# Design review of a nanobody against a Halanaerobium YlbF family regulator

A phenylalanine, next to a tyrosine on one of the target's helices, marked a site otherwise rich in glutamine and glutamate. The target was a YlbF family regulator from Halanaerobium, and the binder was a nanobody of 125 residues. All structures and outcomes described here came from computation, and none was measured experimentally.

Target sequence: MSKISEKAQELGQLLINSEEYLKMEKAEESLENDEKAVEMLNNFEEKQQEFANDRSNQELRTELQSLQKEMLKNDKINNYFQTQQQFGKLMDTINHEISHILNPDQGCCSSDEGCCS

Starting nanobody: QVQLQESGGGLVQPGGSLRLSCAASGLTFRIDEMGWFRQAPGKEREFVAMIDLSYGSADYADSVKGRFTISRDNGKNTVYLQMDSLKPEDTAVYYCAALIRFPRPKGDSVDLWSWGQGTQVTVSS

Structure prediction before any mutation:
């Protein structure tokens, strides 16, 4: 096992024990056990496919926007998306740290001009 | 929590050109498609153009085909709308839109719509 592979396994263990990952796992389980929440997701997916095939259809656009708004009011669906977003931020932080080391000049991205433009 | 920032709007004479840009930031999730909708005073928001960020295939409303061109800056989550041969009827607030991919525990991913604040395009006759 290479040193790089060894460190990758260590990182993986830290990730699966992280607060963000555990919250995401719990949110997934809670969502999958709620039949009404799963039905809302299925209906939304169907309307997305219909709209993807007919982008100029104002009625489909309106229905899809309404379904998205209703779906995001469901506590389990909303919590699922929030935990996915928080775990995604953790992964983005890891990718940024690696990119910074590989490309040090691009890692000084701040609100100051000249560093990031 | 993706943020969409439009730029490039303004005032132009009929027959003129403008180029709109939209950059996405806050990149927690992949963006499947990006594009533009517009809303003229007193009218509903209507589709203008949309591009798949992975495959580059573009779709246009009939009213803009041949005059508008959507393109992407692959790897930067940025899209452009080149608007040529502008007409007074193109006057509107142009909204950037993005389809943000969220994984689903069981099933296909779900795309959520996100919208920018809009940029004004005025074609003065």
């Amino acid at each position: 096992m290479s040193k790089i592979s060894e460190k990758a396994q260590e990182l993986g263990q830290l990730l699966i024990n992280s607060e963000e990952y555990l919250k995401m796992e719990k949110a997934e389980e809670s969502l999958e056990n709620d039949e009404k929440a799963v039905e809302m997701l299925n209906n939304f997916e169907e309307k997305q496919q219909e709209f993807a095939n007919d982008r100029s259809n104002q009625e489909l656009r309106t229905e899809l926007q309404s379904l998205q708004k209703e779906m995001l009011k469901n506590d389990k669906i909303n919590n699922y998306f929030q935990t996915q977003q928080q775990f995604g931020k953790l992964m983005d932080t890891i990718n940024h740290e690696i990119s910074h080391i590989l490309n040090p000049d691009q890692g000084c991205c701040s609100s100051d001009e000249g560093c990031c433009s | 929590q993706v943020q969409l920032q439009e730029s490039g709007g303004g005032l132009v004479q009929p027959g003129g050109s403008l180029r709109l840009s939209c950059a996405a930031s806050g990149l927690t999730f992949r963006i499947d498609e990006m594009g533009w909708f517009r809303q003229a005073p007193g009218k509903e928001r209507e589709f203008v153009a949309m591009i798949d960020l992975s495959y580059g295939s573009a779709d246009y409303a009939d009213s803009v085909k041949g005059r508008f061109t959507i393109s992407r800056d692959n790897g930067k989550n940025t899209v452009y709308l080149q608007m040529d041969s502008l007409k007074p009827e193109d006057t509107a607030v142009y909204y950037c839109a993005a389809l943000i991919r969220f994984p689903r525990p069981k099933g296909d991913s779900v795309d959520l719509w996100s919208w920018g604040q809009g940029t004004q395009v005025t074609v003065s006759s």

Residues are numbered sequentially along each chain, without an antibody numbering scheme. In the starting model that phenylalanine, target Phe81, touched Phe102 and Leu112 of the binder's CDR3 loop. CDR1 lay near target Gln85, and the framework met target Arg55, Gln58, Arg61 and Gln65. Each variant was compared with the parent sequence, meaning the best design up to that point.

1. L112W replaced the CDR3 leucine that rested against target Phe44, Gln68 and Phe81. The replacement was predicted to be deleterious. Tryptophan reached target Met71 and Leu72 but left Phe44, and the binder shifted, suggesting that the ring was too large for the leucine's place.

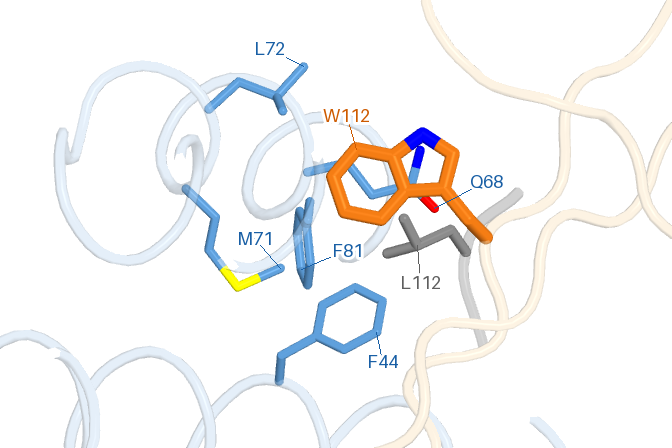
L112W is shown with target Phe44, Gln68, Met71, Leu72 and Phe81, with the old side chain gray, the new one orange and the target's residues blue. Dashes in these pictures mark polar contacts in a single prediction; some don't hold up in repeat predictions, and the text doesn't count them.

2. D59S+L112I+W113K changed the same leucine, a CDR2 aspartate that grazed target Arg55, and a CDR3 tryptophan that lay against target Phe51 and Leu64 with a backbone hydrogen bond to Gln68. Predicted affinity was far lower. The complex could not be modelled reliably, so damage to the neighbouring hydrophobic contacts of binder positions 112 and 113 was only a plausible cause.

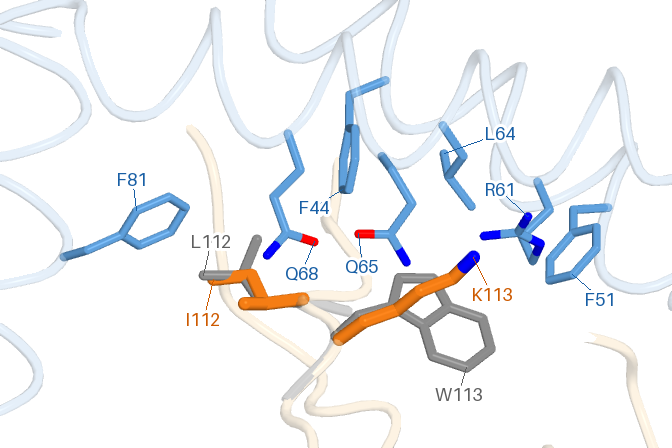
W113K and L112I are overlaid on the parent's pose, near target Phe44, Phe51, Leu64, Gln68 and Phe81.

3. P103S replaced a CDR3 proline that touched target Gln84 and hydrogen-bonded through its backbone to Tyr80. This gave a predicted gain, and the variant became the parent sequence. The serine backbone bonded to target Gln84, and in the shifted pose binder Phe29 reached target Leu72 and Gln82, although binder Glu33 lost its salt bridge to target Arg55. Removing the proline ring may have let the loop settle more comfortably.

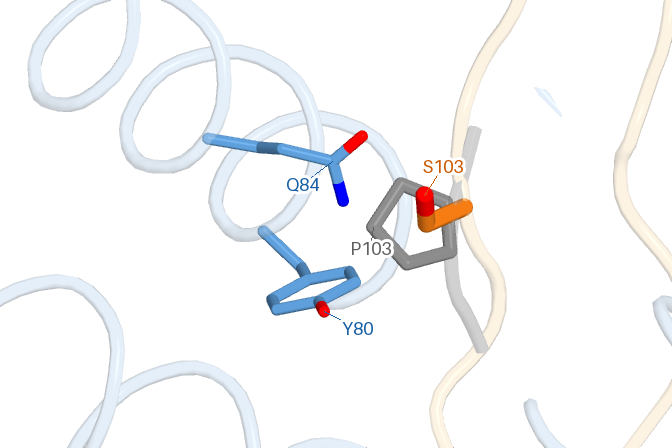
P103S is shown beside target Tyr80 and Gln84.

4. Y55S removed a CDR2 aromatic ring that had no consistent contact with the target. The change was predicted to be neutral and was not kept. Serine found no steady partner either, so the position probably lay outside the working interface.

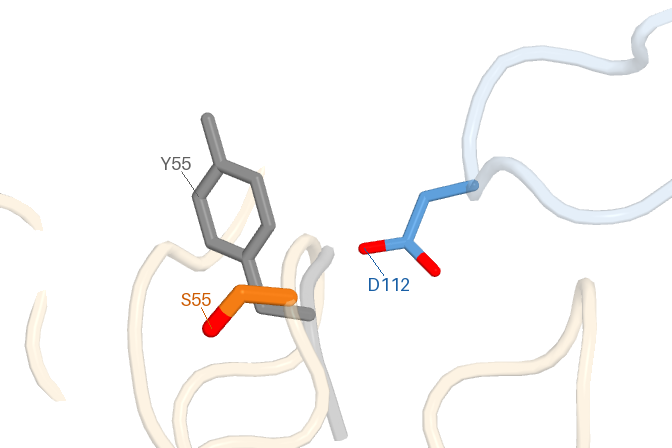
Y55S is shown with target Asp112.

5. T28S+F29W+Y55P altered that tyrosine and two CDR1 residues: Thr28, which brushed target Gln82, and Phe29, which lay against target Leu72, Phe81, Gln82 and Gln85. Predicted affinity was about the same, and the parent sequence stood. Ser28 hydrogen-bonded to target Asp92 and Asn95, Trp29 met target Gln85 and Gly88, and Pro55 stayed clear. Binder Arg30 lost its salt bridge to target Asp92, so gains and losses may have cancelled.

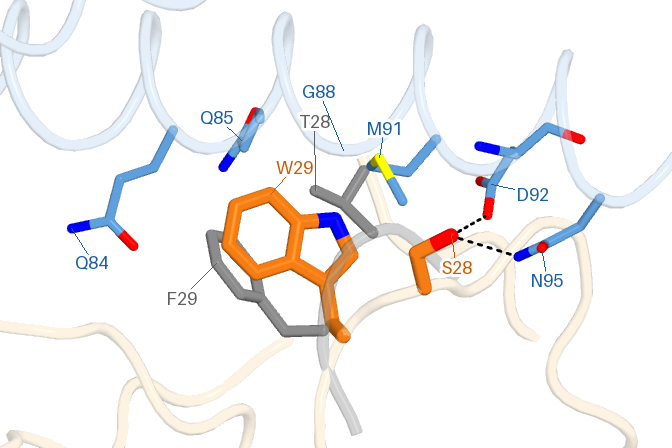
F29W and T28S are shown near target Gln85, Gly88, Asp92 and Asn95, with the old binder overlaid on the new pose.

6. S54H+F102N+D111N changed Ser54, which had no steady contact, Phe102, which leaned on target Phe81, Gln84 and Gln85, and Asp111, whose backbone bonded to target Gln48. A large predicted loss followed. His54 remained free and Asn111 kept the backbone bond, but Asn102 retained only target Phe81. Loss of the aromatic ring was the likeliest cause, though it was not tested alone.

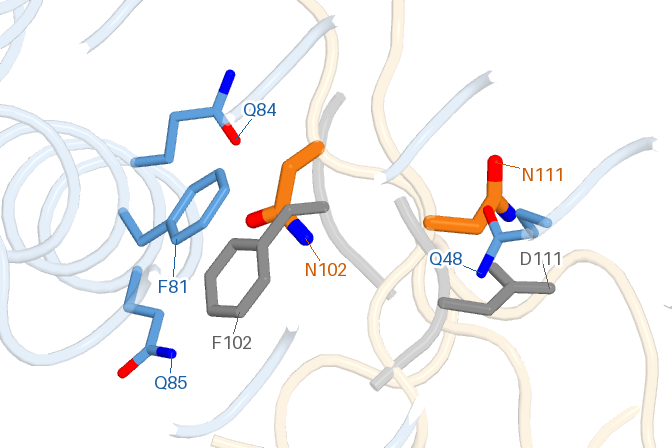
F102N and D111N are shown with target Gln48, Phe81, Gln84 and Gln85.

7. F29S removed the CDR1 ring that touched target Leu72, Phe81, Gln82 and Gln85. It was predicted to be beneficial and was carried forward. Serine only skimmed target Asp92, but the binder moved, bringing its Gln1 and Leu27 to target Gln85 and restoring the bridge from its Glu33 to target Arg55. The benefit seemed to come from the pose that a small residue allowed.

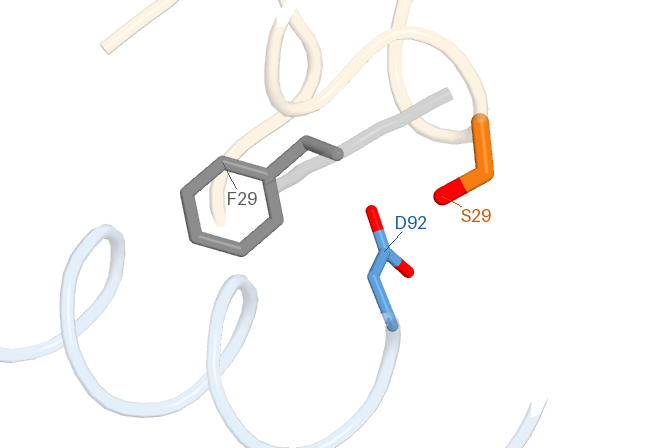
F29S is shown near target Asp92, with the old binder overlaid on the new pose.

8. F102Y added a hydroxyl to the CDR3 ring lying on target Phe81, Gln84 and Gln85. There was little predicted change, and the variant was set aside. Tyrosine preserved those contacts and hydrogen-bonded to target Gln85, perhaps only repaying the cost of taking the hydroxyl out of water.

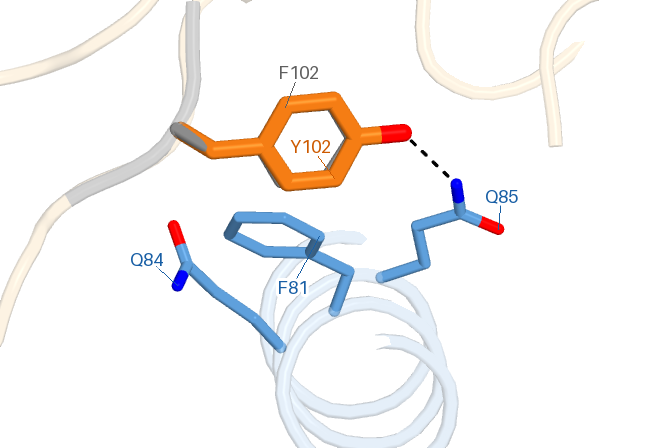
F102Y is shown against target Phe81, Gln84 and Gln85.

9. S29Y+E33I+S103G replaced Ser29, at the edge of target Asp92, Glu33, paired with target Arg55, and Ser103, whose backbone bonded to target Gln84. The combination was predicted to be strongly deleterious. Tyr29 engaged target Asn78, Phe81, Gln82 and Gln85, and the Gly103 backbone bonded to target Tyr80 and Gln84, but Ile33 had no steady partner. The missing salt bridge, renewed bulk in CDR1 and a more flexible CDR3 could each have contributed.

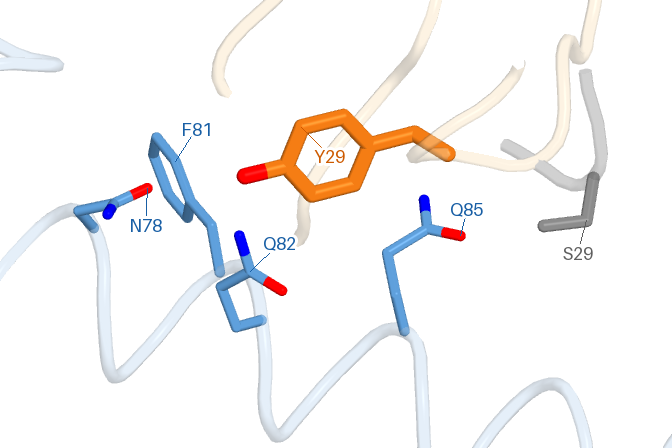
S29Y is shown with target Asn78, Phe81, Gln82 and Gln85, with the old binder overlaid on the new pose.

10. D108H replaced a CDR3 aspartate that hydrogen-bonded to target Gln49 and sat against the like-charged Glu45, bonding to it through the backbone. The prediction was neutral, so the parent sequence was retained. Histidine kept only the backbone bond, and any relief of repulsion may have been offset by the lost contacts.

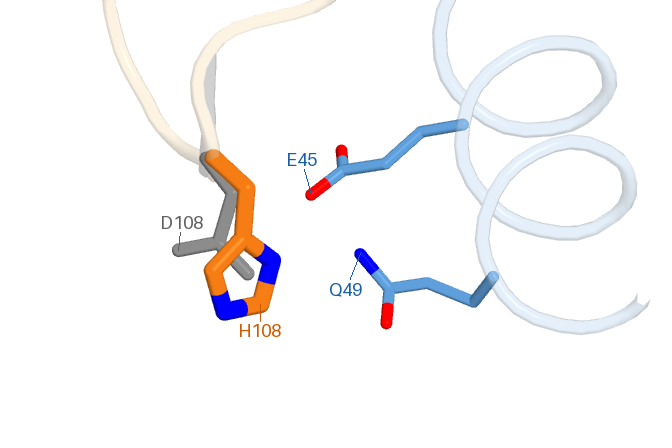
D108H is shown beside target Glu45 and Gln49.

11. L112T put a smaller, polar residue in place of the leucine between target Phe44, Gln68 and Phe81. Predicted affinity fell sharply. Threonine touched only target Gln68 and the pose shifted, which suggested that the leucine's nonpolar reach to both aromatic rings was important.

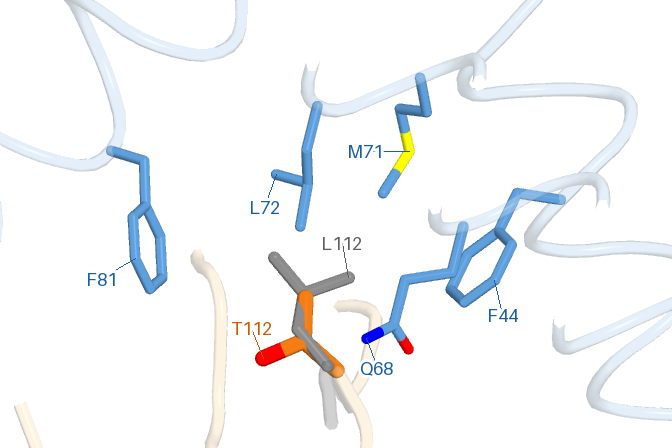
L112T is shown with target Phe44, Gln68, Met71, Leu72 and Phe81.

12. R30L replaced a CDR1 arginine in marginal contact with target Gln84 and Gly88. The result was a predicted loss. Leucine settled against target Gln85, while framework contacts rearranged and binder Asp59 lost a salt bridge to target Arg55. The local contacts did not explain the outcome.

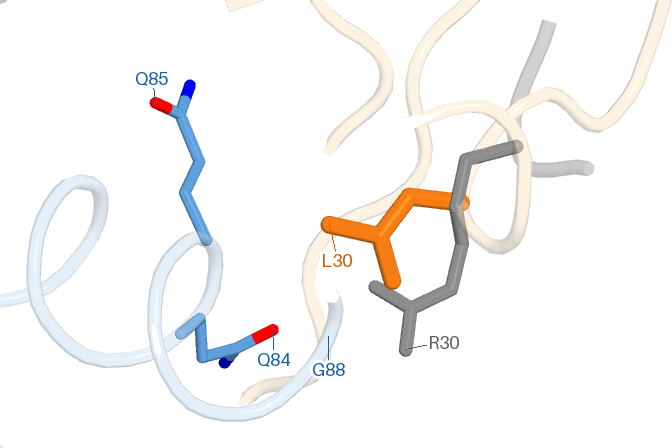
R30L is shown near target Gln84, Gln85 and Gly88.

13. L27V+S29L+V110S changed Leu27, which rested on target Gln85 and Gly88, Ser29, close to target Asp92, and the CDR3 valine that touched target Phe44, Glu45 and Phe81. This variant had lower predicted affinity. Val27 lost steady contact, Leu29 met target Phe81, Gln82 and Gln85, and Ser110 kept only target Phe44. Either the displaced CDR1 or the thinner CDR3 packing might have been responsible.

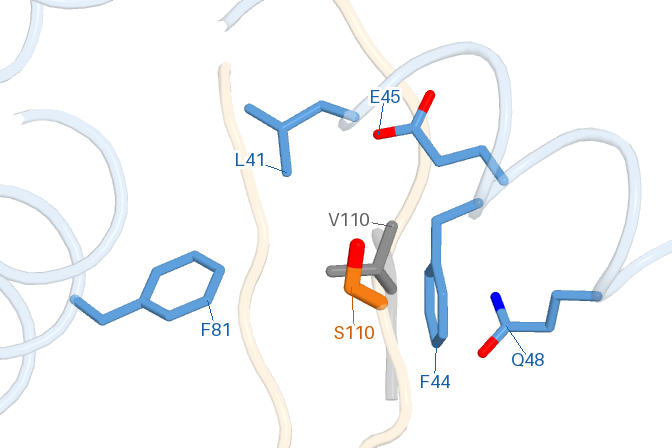
V110S is shown with target Leu41, Phe44, Glu45, Gln48 and Phe81.

14. G26D+R104Y+G107R replaced Gly26, which had no steady contact, Gly107, which grazed target Glu45, and Arg104, which lay on target Leu41, hydrogen-bonded to Asn42 and formed a salt bridge with Glu45. The predicted loss was large. Tyr104 met target Leu31, Glu32, Leu41 and Tyr80, Arg107 bonded to target Glu32 and Asn42, and Asp26 stayed free. These contacts apparently could not make up for the lost bridge or for the backbone freedom of the glycines.

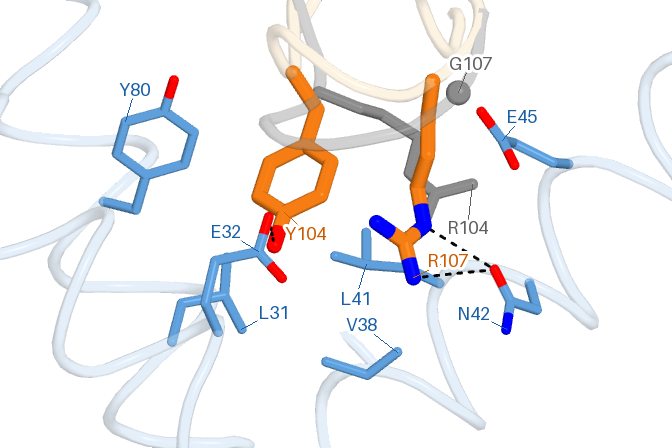
R104Y and G107R are shown among target Leu31, Glu32, Leu41, Asn42, Glu45 and Tyr80.

15. R30K+V110K+D111Y changed Arg30, lightly touching target Gln84 and Gly88, Val110, against target Phe44, Glu45 and Phe81, and Asp111, backbone-bonded to target Gln48. Predicted affinity hardly moved, and none of the replacements was kept. Lys30 had no steady contact, and Tyr111 preserved the backbone bond. Lys110 lay along target Leu41, Tyr80 and Phe81 and paired with Glu45, so its hydrocarbon stem may have stood in for valine.

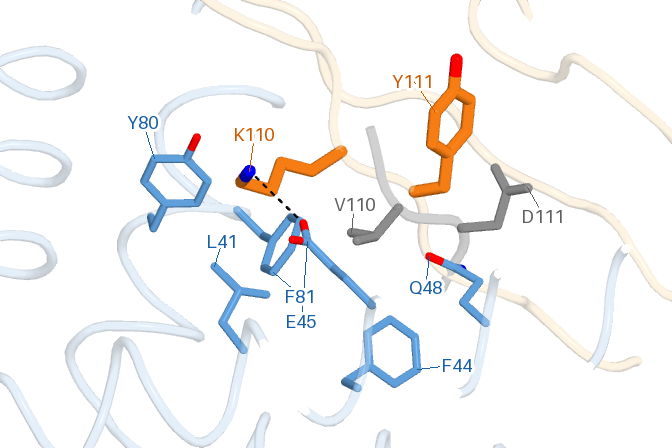
V110K and D111Y are shown with target Leu41, Phe44, Glu45, Gln48, Tyr80 and Phe81.

16. L27K placed a charge where the CDR1 leucine met target Gln85 and Gly88. It was predicted to be deleterious. Lysine made no lasting contact, and the shifted binder lost the bridge between its Glu33 and target Arg55. The leucine had probably helped to hold CDR1 against the helix.

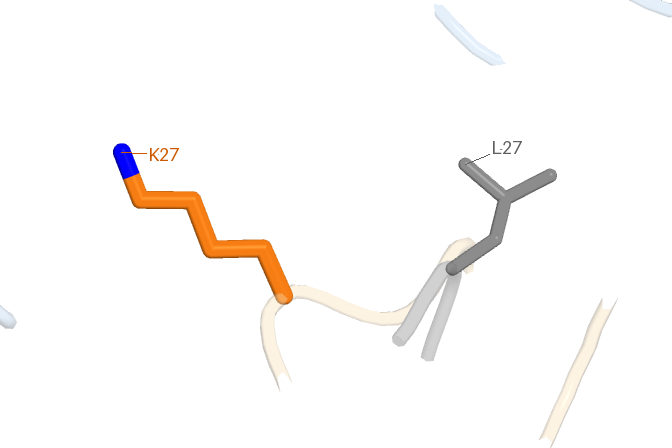
L27K is shown with the old binder overlaid on the new pose and no target residue near enough to draw.

17. L27F+F102L+L112A changed Leu27, on target Gln85 and Gly88, Phe102, on target Phe81, Gln84 and Gln85, and Leu112, on target Phe44, Gln68 and Phe81. Together they caused a large predicted loss. No trustworthy pose emerged, but shrinking two side chains around target Phe81 was a likely reason, in keeping with L112T.

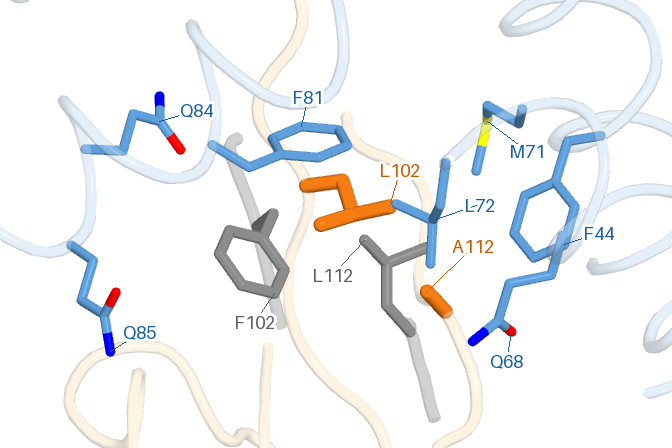
L112A and F102L are shown with target Phe44, Gln68, Phe81, Gln84 and Gln85.

18. F102Y+D108S+S109D altered Phe102, against target Phe81, Gln84 and Gln85, Asp108, beside target Glu45 and Gln49, and Ser109, which just reached target Gln48. Predicted affinity was higher, and the variant was adopted. Tyr102 hydrogen-bonded to target Gln85, Ser108 held target Glu45 without repulsion, and the Asp109 backbone bonded to target Gln48. Binder Arg104 also gained a salt bridge to target Glu32. F102Y alone had been neutral, as had removing the charge through D108H, so the gain probably involved Ser108, Asp109 or the combination.

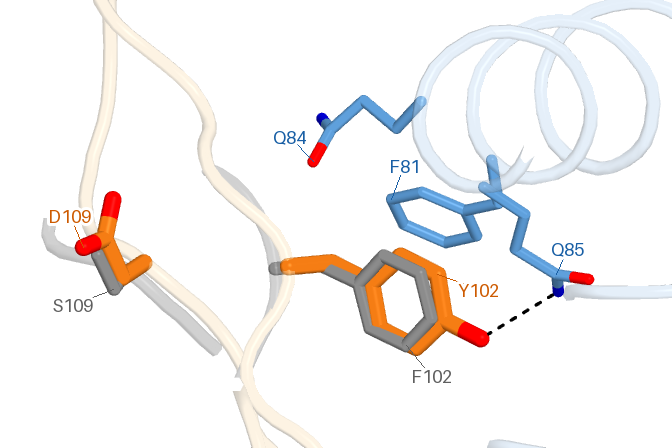
F102Y and S109D are shown with target Phe81, Gln84 and Gln85.

Variant 18 was the best design overall. It carried F29S+F102Y+P103S+D108S+S109D, had a confidently modelled interface, and represented a large predicted gain over the starting nanobody.

Final sequence: QVQLQESGGGLVQPGGSLRLSCAASGLTSRIDEMGWFRQAPGKEREFVAMIDLSYGSADYADSVKGRFTISRDNGKNTVYLQMDSLKPEDTAVYYCAALIRYSRPKGSDVDLWSWGQGTQVTVSS

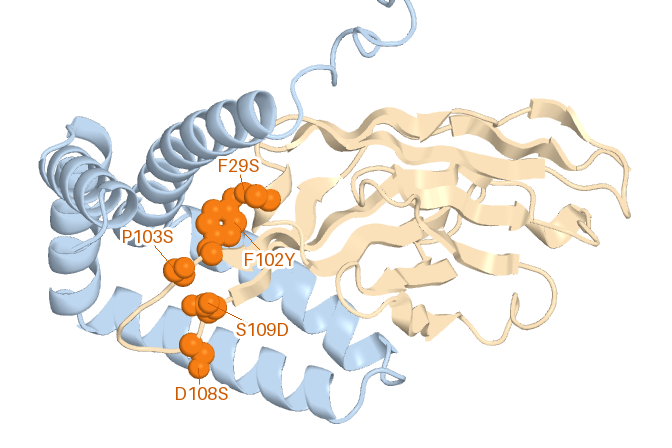
The whole final complex is shown with the target pale blue, the binder pale orange and the side chains that differ from the start as orange spheres.

The predictions favored a binder whose CDR3 covered target Phe44 and Phe81, with leucine at position 112 and phenylalanine or tyrosine at 102. Valine at 110 shared that surface, and lysine was tolerated there in one combination. Around this core, binder Trp113 met target Arg61, Gln65 and Gln68, and binder Arg104 paired with target Glu32 and Glu45, although neither was replaced alone. Serine was preferred to proline at binder position 103. Positions 108, 109 and 111 offered backbone hydrogen bonds to target Glu45 and Gln48, with serine followed by aspartate at 108 and 109 in the best design.

Outside CDR3, the models favored leucine at binder position 27, a small serine at 29 and arginine over leucine at 30, while acidic residues at 33 and 59 faced target Arg55. They argued against a much bulkier or a small polar residue at 112 and against lysine at 27. Less directly, they also argued against restoring bulk at 29 or giving up the ring at 102. Extra contacts alone were a poor guide, since several variants made new ones without any predicted gain.